Client: A tyrosine surrounded by arginines stands out at this site on a bacterial DUF5655 domain-containing protein. What does such a surface want from a nanobody?

The target sequence is: MPTNWTCPRCDRTFRRVNQRHACGLGNREKLLENRPPALVELYDRLEATVREFGPVEIVTRDRYALFRTTRIFADLTVMRDALRLVLHLGREVKARYVVKVVQGDKRVSHVTKLRTVTDLRVVTPLLREAYELAESEEASASQ

The starting nanobody is: QVQLQESGGGLVQPGGSLRLSCAASGTTFGIYPAGWYRQAPGKERELVASILSAGLTNYAESVEGRFTISRDNVKNTLYLQMNSLKPEDTAMYYCRDERTESWGQGTQVTVSS

Here is the predicted structure of the unmutated complex.
């Protein structure tokens, strides 16, 4: 059974129970402070979606969250009326829901904005692809 | 080895300006999130400013409009321009690279009241 442990102090999520870490750099409460309930619910659905992919570390800061294995595969900012979700893929994807693309050395960052559960459903295949890419690098590094 | 080296702190009068630099070696900032944090005596370390993978910047409410984060990937350096400094900005300022989870040693900023 894959284990995802969330630190009760900082809300940072780890693949191992009681993972040692630098605690106190922000938390879910600060990230979602004063946000509309619908946006908070959308964030919770996003987290649940990512956890269904497998073991994941979710790092919450005051103004952003990171989704990672050994590599960050997505990051998120909570905007006034949307979640700005950036996906790190190994290829450029042309889709109308991708509002910006930024080339990196080994990854291509794709900016999306999620306002509804439907938006989350639409981007989930790419989010899974980003997760699986990061996970495959973890397996290679262990050899 | 990943190393982050902050510089540019010091003593300044209220209303003054400072520019912090954070040079990285053993890694590159690249497209990944990085940021500046600060910690005053007896307080928890708090996020001051961040720059995210597609260039979006975020600021703590207390510094928005006064501070500007930027990154120069050619020089592999993260910057924090601090204007209109206030006594409550007094703290040790730390650079953080989220990809490697690395911290710098910190640089002290003191704004006299």
């Amino acid at each position: 059974m894959p284990t995802n442990w969330t630190c009760p102090r900082c809300d940072r999520t780890f693949r191992r129970v009681n993972q040692r870490h630098a605690c106190g750099l922000g938390n879910r409460e600060k990230l979602l402070e004063n946000r509309p309930p619908a946006l908070v619910e959308l964030y919770d659905r996003l987290e649940a979606t990512v956890r269904e992919f497998g073991p994941v570390e979710i790092v919450t800061r005051d103004r952003y969250a990171l989704f990672r294995t050994t590599r960050i595969f997505a990051d998120l900012t909570v905007m006034r009326d949307a979640l700005r979700l950036v996906l790190h893929l190994g290829r450029e994807v042309k889709a109308r829901y991708v509002v910006k693309v930024v080339q990196g050395d080994k990854r291509v960052s794709h900016v999306t904005k999620l306002r509804t559960v439907t938006d989350l459903r639409v981007v989930t295949p790419l989010l899974r692809e980003a997760y699986e890419l990061a996970e495959s690098e973890e397996a290679s590094a262990s050899q | 080895q990943v190393q982050l080296q902050e510089s540019g702190g010091g003593l300044v009068q209220p209303g003054g300006s400072l520019r912090l630099s954070c040079a990285a070696s053993g890694t590159t900032f690249g497209i990944y999130p990085a940021g500046w944090y600060r910690q005053a005596p007896g307080k928890e370390r708090e996020l001051v400013a961040s720059i995210l993978s597609a260039g979006l910047t975020n600021y703590a409410e207390s510094v928005e409009g006064r501070f500007t984060i930027s990154r120069d990937n050619v020089k592999n350096t993260l910057y924090l321009q601090m204007n209109s400094l206030k006594p409550e900005d007094t703290a040790m300022y730390y650079c953080r690279d989220e990809r490697t989870e690395s911290w710098g040693q910190g640089t002290q900023v003191t704004v006299s009241s």

Consultant: The structures are modeled, and the binding effects are estimates from them that no experiment has tested. Numbering runs sequentially along each chain, with no antibody scheme.

That tyrosine is target Tyr64, and binder Tyr37, Ser50, Leu52 and Glu98 all meet it. The nanobody's CDR1 loop lies against target Ile72 and His88, CDR2 reaches Asp75 and Arg84, and CDR3 faces Arg12, Arg61 and Arg68. Each mutant is made from and compared with the reference, the best design so far.

Client: What does Leu52Thr/Arg99Tyr do to the nanobody?

Consultant: It is predicted to bind worse. In the reference, binder Leu52 rests against target Tyr64, and the backbone of binder Arg99 hydrogen-bonds to target Arg68. Threonine may cover the ring less well, but the mutant has no reliable pose to confirm that.

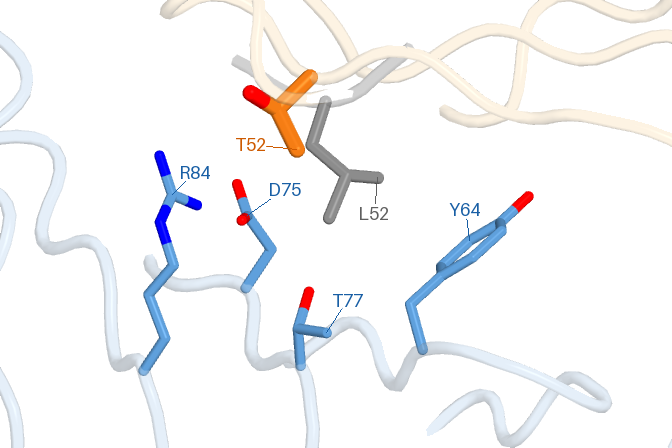
Leu52Thr laid onto the earlier pose, with the old side chain gray, the new one orange, and target Tyr64, Asp75, Thr77 and Arg84 blue. Each close-up shows one of several predicted models, with close polar atoms joined by dashes; only those that persist from model to model count as bonds in the text.

Client: How about Ser50Leu/Tyr59Leu?

Consultant: This mutant is also predicted to bind worse. Binder Ser50 touches target Tyr64, while binder Tyr59 bonds through its backbone to target Arg63. Leucine could crowd the space beside Tyr64, though the mutant's placement is too uncertain to tell.

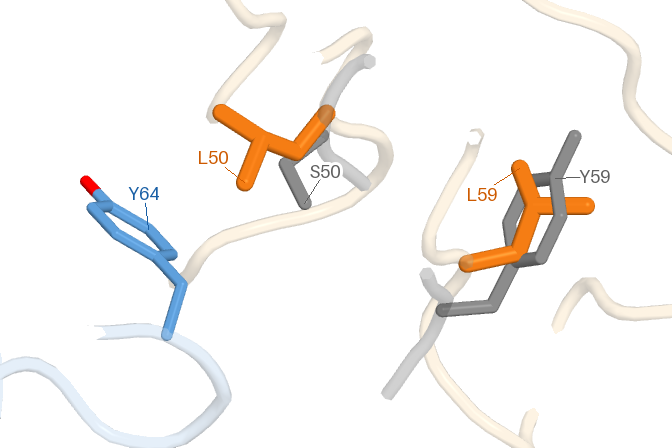
Ser50Leu/Tyr59Leu with target Tyr64.

Client: And Tyr32Val/Tyr59Arg?

Consultant: Predicted binding is far worse. Binder Tyr32 lies against target Ile72 and His88, which valine may be too short to reach. Arginine at 59 would also bring positive charge near target Arg63. Both ideas are inferences, since the new contacts are unresolved.

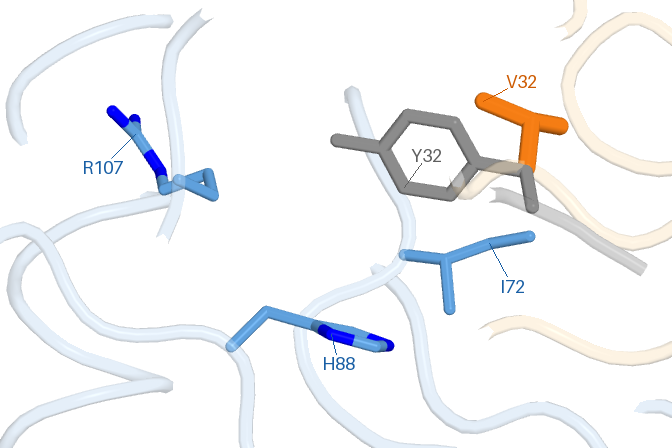
Tyr32Val with target Ile72, His88 and Arg107.

Client: What happens with Ser50Pro/Asn58His?

Consultant: It is predicted to bind better and becomes the reference. Binder Pro50 keeps serine's contact with target Tyr64, and position 58 trades packing against target Arg63 for packing against Thr77. Proline's compact ring suits an aromatic neighbor, and histidine offers a broader surface than asparagine, but the gain belongs to the pair.

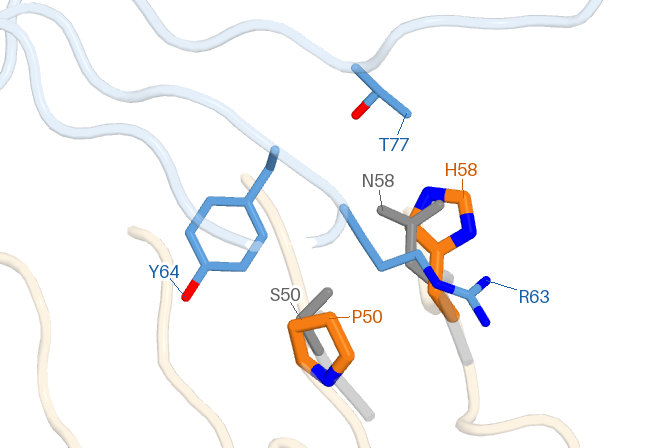
Ser50Pro/Asn58His with target Arg63, Tyr64 and Thr77.

Client: From there, what about Leu52His/Leu56Ile?

Consultant: The prediction is far worse binding. Binder Leu52 covers target Tyr64, and binder Leu56 leans on target Thr77 and Arg84. No dependable pose emerges for the mutant. Like threonine earlier, histidine makes position 52 more polar, which may suit that spot poorly.

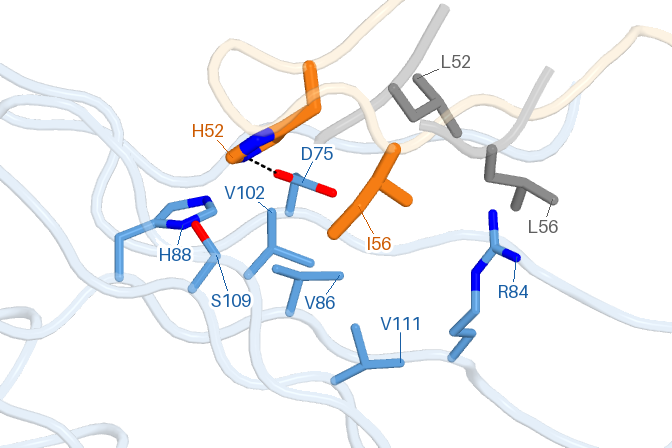
Leu52His/Leu56Ile with target residues including Asp75, Arg84, Val86 and His88.

Client: How does Pro33Arg/Glu98Asn fare?

Consultant: It is predicted to bind far worse. Binder Pro33 sits against target Leu66 and Asp75, and binder Glu98 forms a salt bridge with target Arg61 while also contacting Tyr64, Leu66 and Arg68. The mutant cannot be placed with confidence, but adding a long cation and removing an acid plausibly suits this basic surface badly.

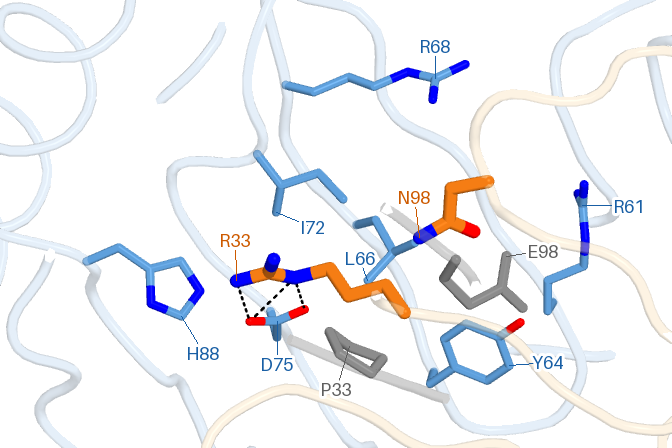
Pro33Arg/Glu98Asn with target Arg61, Tyr64, Leu66, Arg68 and Asp75.

Client: What about Pro50Ser/Leu56Thr?

Consultant: Predicted binding is about the same, so the reference keeps Pro50 and Leu56. The restored serine still packs against target Tyr64 and adds a hydrogen bond to it, while binder Thr56 only grazes leucine's partners, target Thr77 and Arg84. Proline therefore seems dispensable, although the substitutions could be offsetting each other.

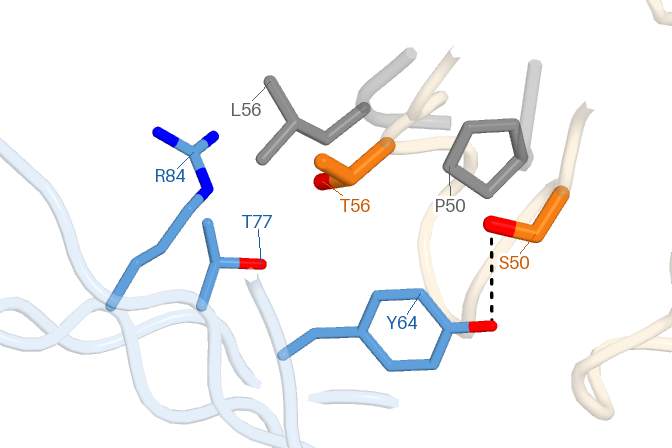
Pro50Ser/Leu56Thr with target Tyr64, Thr77 and Arg84.

Client: And Ile31Arg/Tyr32Phe, in CDR1?

Consultant: That pair is predicted to bind far worse. Binder Ile31 touches target Gly104, and binder Tyr32 meets target Ile72 and His88. The new arginine might be repelled by nearby target Arg107, and phenylalanine gives up a hydroxyl. Without a trustworthy pose, the cause stays open.

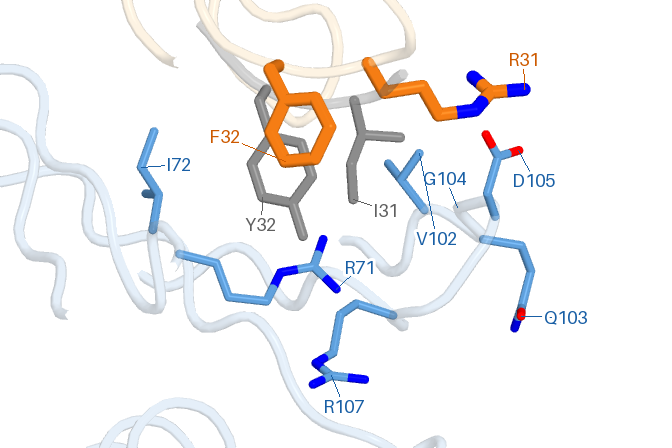
Ile31Arg/Tyr32Phe with target residues including Arg71, Ile72, Gly104 and Arg107.

Client: What does Leu56Ile/Arg99Asp do?

Consultant: This mutant is predicted to bind better, and both substitutions join the reference. Binder Arg99 holds a positive charge close to target Arg71. Aspartate turns that into a salt bridge, packs against the same arginine and hydrogen-bonds to the backbone of target Ile72, while keeping its own backbone bond to target Arg68. Binder Ile56 retains target Arg84 but leaves Thr77.

Elsewhere, binder Tyr32 gains a hydrogen bond to target Arg71, and binder Ile31 reaches target His88 and Arg107. Binder Ala54 loses its bond to target Lys100, and binder Glu98 lets go of target Tyr64. Charge reversal is an appealing explanation, though it is not isolated here.

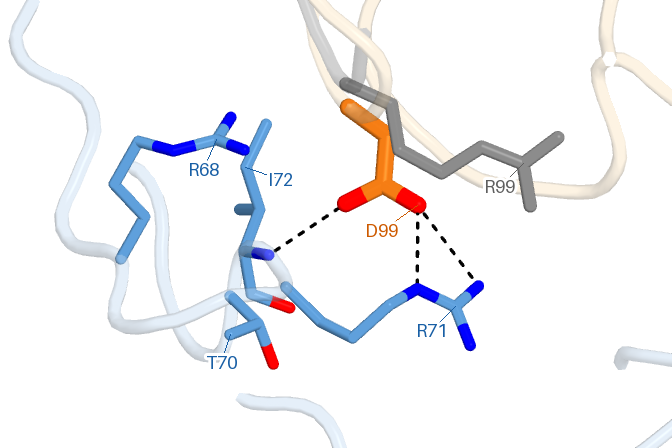
Arg99Asp with target Arg68, Thr70, Arg71 and Ile72.

Client: How about Ile31Phe/Glu98Met?

Consultant: Predicted binding is essentially unchanged, and the reference stays. Binder Phe31 keeps isoleucine's contacts and spreads onto target Val102, Gln103, Val108 and Ser109. Binder Met98 loses the salt bridge to target Arg61 but preserves the Leu66 packing and the backbone bond to Arg68. Extra packing may offset the lost charge pair, or neither may matter much.

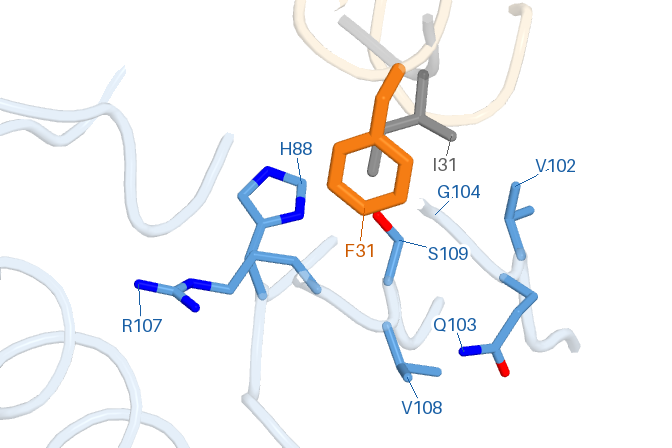
Ile31Phe with target His88, Val102, Gln103, Gly104, Arg107, Val108 and Ser109.

Client: And Ile31Tyr/Asp99Tyr?

Consultant: It is predicted to bind far worse. Binder Tyr31 keeps target Gly104 and Arg107 but loses His88. Binder Tyr99 still touches and hydrogen-bonds to target Arg71, yet the salt bridge and the bond to the target's Ile72 backbone disappear. A neutral ring seems a poor replacement for a small acid there.

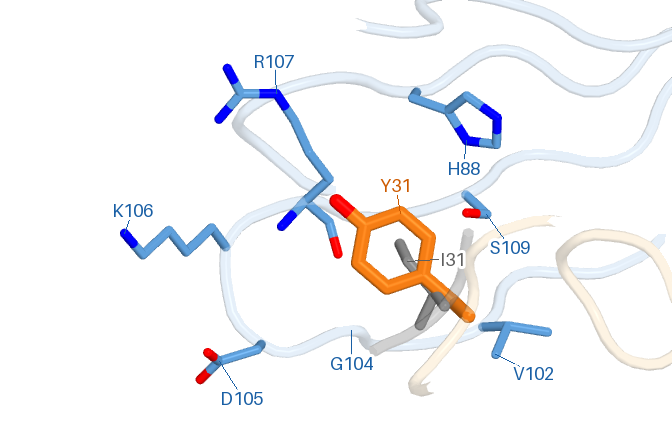
Ile31Tyr with target residues including His88, Gly104 and Arg107.

Client: What comes of Pro33Met/Tyr59Trp?

Consultant: Far worse binding is predicted. Binder Met33 touches the same target residues as proline, Leu66, Ile72 and Asp75, but its neighbors Ile31 and Tyr32 lose target His88, and Tyr32 also loses target Ile72. Proline may help shape CDR1. Meanwhile, binder Trp59 gives up the backbone bond to target Arg63 and finds no lasting contact, so either substitution could be responsible.

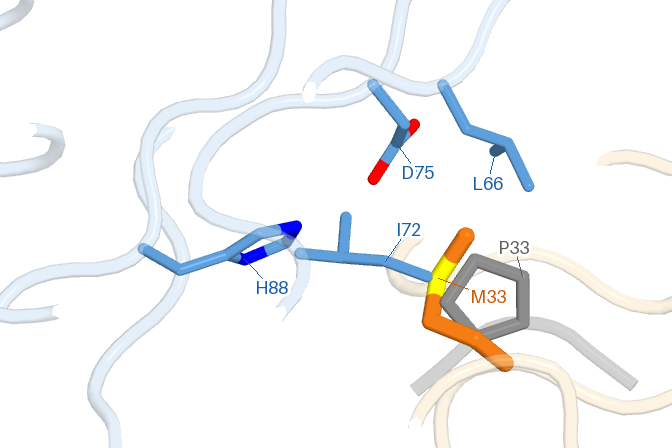
Pro33Met with target Leu66, Ile72, Asp75 and His88.

Client: What about Ile56Thr/Asp99Tyr?

Consultant: This one is predicted to bind far worse too. Binder Thr56 hydrogen-bonds to target Arg84 where isoleucine packs against it. Binder Tyr99 again lacks the salt bridge to target Arg71 and the bond to Ile72, and binder Tyr32 loses its hydrogen bond to that arginine. Since threonine at 56 is tolerated in an earlier pairing, suspicion falls mainly on position 99.

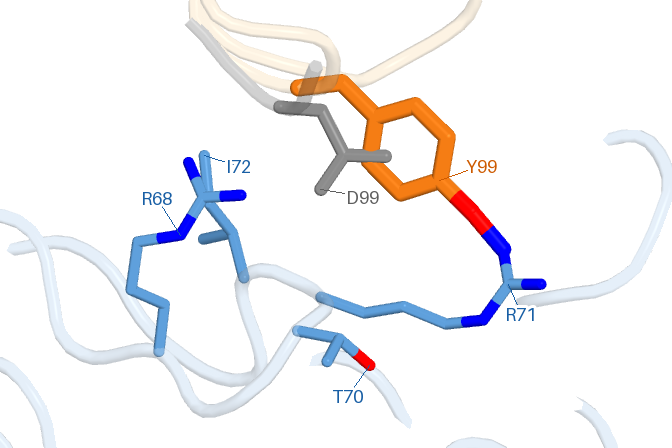
Asp99Tyr with target Arg68, Thr70, Arg71 and Ile72.

Client: How does Ala54Leu/Asp99Trp compare?

Consultant: It is predicted to bind worse. Binder Leu54 settles against target Val102, which alanine only brushes. Binder Trp99 lies along target Arg71, Lys106 and Arg107 but makes none of aspartate's polar contacts. New hydrogen bonds from binder Thr28 and Tyr32 to target Lys106 may soften that loss.

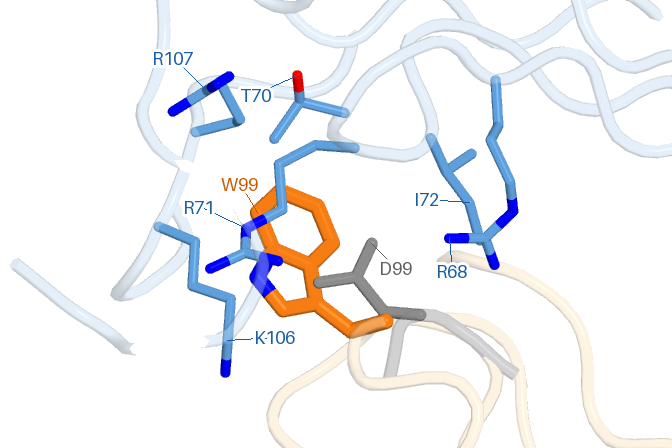
Asp99Trp with target residues including Arg71, Lys106 and Arg107.

Client: And Ser53Phe/Asp99Asn?

Consultant: Predicted binding is far worse. Binder Ser53 hydrogen-bonds to target Asp75 and His88, whereas phenylalanine offers only nonpolar contact with target Val86, Val102 and Val111. Binder Asn99 keeps aspartate's contacts except the salt bridge to target Arg71. That hints that the charge itself matters, but the lost serine bonds could equally explain the drop.

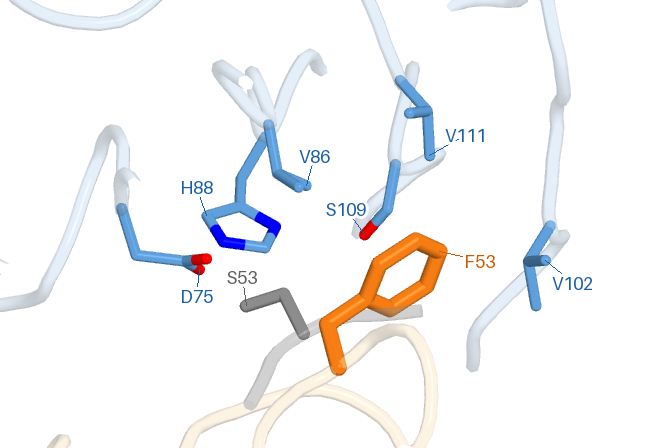
Ser53Phe with target Asp75, Val86, His88, Val102, Ser109 and Val111.

Client: What does Leu52Met/Glu101Phe do?

Consultant: The mutant is predicted to bind worse. Binder Met52 keeps target Tyr64 and adds Asp75. Binder Phe101 stays against target Arg68 and reaches Pro8, but forfeits the salt bridge to Arg12. That loss may outweigh any relief from removing an acid near target Glu57. Binder Glu98 also loses its backbone bond to target Arg68.

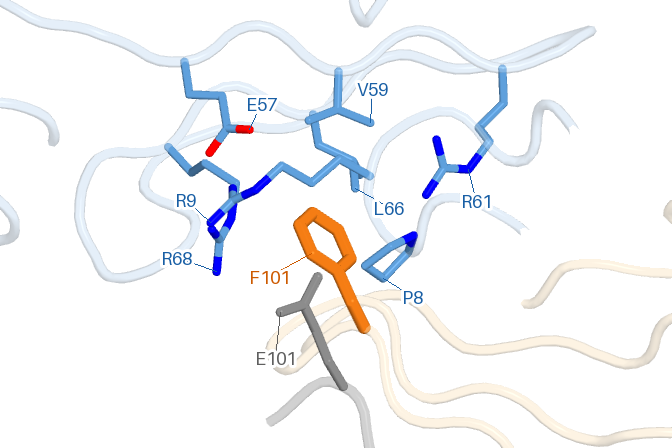
Glu101Phe with target residues including Pro8, Glu57 and Arg68.

Client: How about Pro33Lys/Glu98Asp?

Consultant: It is predicted to bind far worse, and the nanobody shifts on the target. Binder Lys33 leaves target Ile72 and Asp75, keeps Leu66, and gains a hydrogen bond to Tyr64 and a salt bridge to Asp11. The shorter binder Asp98 loses target Arg61, Leu66 and Arg68, landing near the like charge of Asp11. The new salt bridge apparently cannot repay the disrupted fit.

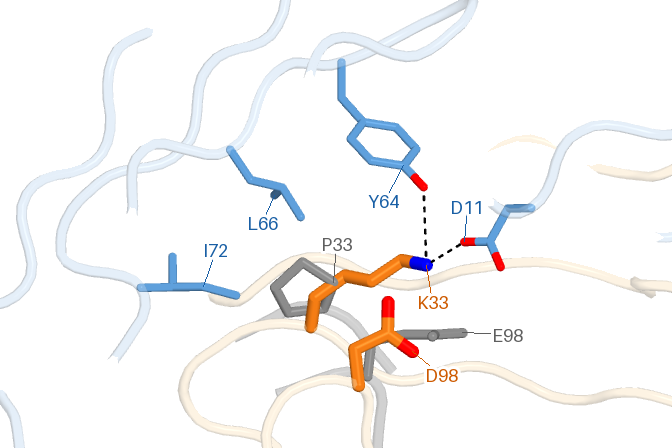
Pro33Lys/Glu98Asp, with the old binder laid onto the new pose, beside target Asp11, Tyr64, Leu66 and Ile72.

Client: Which design comes out best overall?

Consultant: The one carrying Ser50Pro/Leu56Ile/Asn58His/Arg99Asp. It is predicted to bind far better than the starting nanobody, with moderate confidence in the modeled interface.

Its sequence is: QVQLQESGGGLVQPGGSLRLSCAASGTTFGIYPAGWYRQAPGKERELVAPILSAGITHYAESVEGRFTISRDNVKNTLYLQMNSLKPEDTAMYYCRDEDTESWGQGTQVTVSS

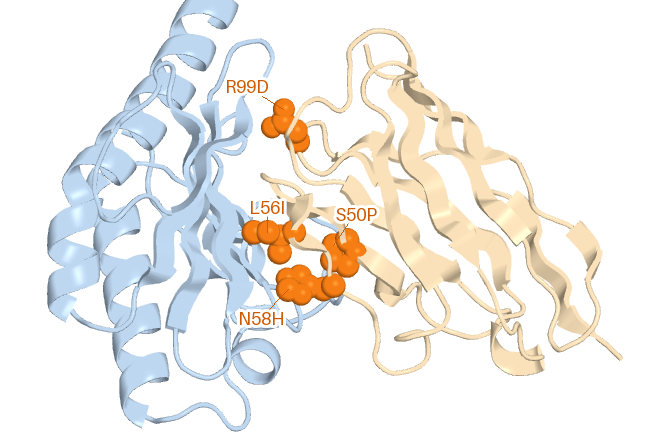
The whole final complex, with the target pale blue, the binder pale orange and side chains that differ from the start as orange spheres.

Client: So what does this target want from a binder?

Consultant: The predictions favor an acidic CDR3 facing the target's arginines. The strongest pattern is at binder position 99, where aspartate pairs with target Arg71 and reaches the Ile72 backbone. Binder Glu101 pairs with target Arg12 and binder Glu98 with target Arg61, although methionine at 98 is tolerated alongside Phe31.

They also favor nonpolar cover for target Tyr64 from binder Leu47 and Leu52, with a small residue, proline or serine, at 50. In the rest of CDR2, the preferred design has a small hydrogen-bonding serine at 53 for target Asp75 and His88, isoleucine at 56 against target Arg84, and histidine and tyrosine at 58 and 59. CDR1 does best with a hydrophobic residue at 31, tyrosine at 32 and proline at 33.

Because the substitutions come in pairs, each single-position preference is an inference. With that limit, the predictions argue against adding positive charge to CDR1, making position 52 polar, or trading the polar contacts at 53, 99 and 101 for bulky rings.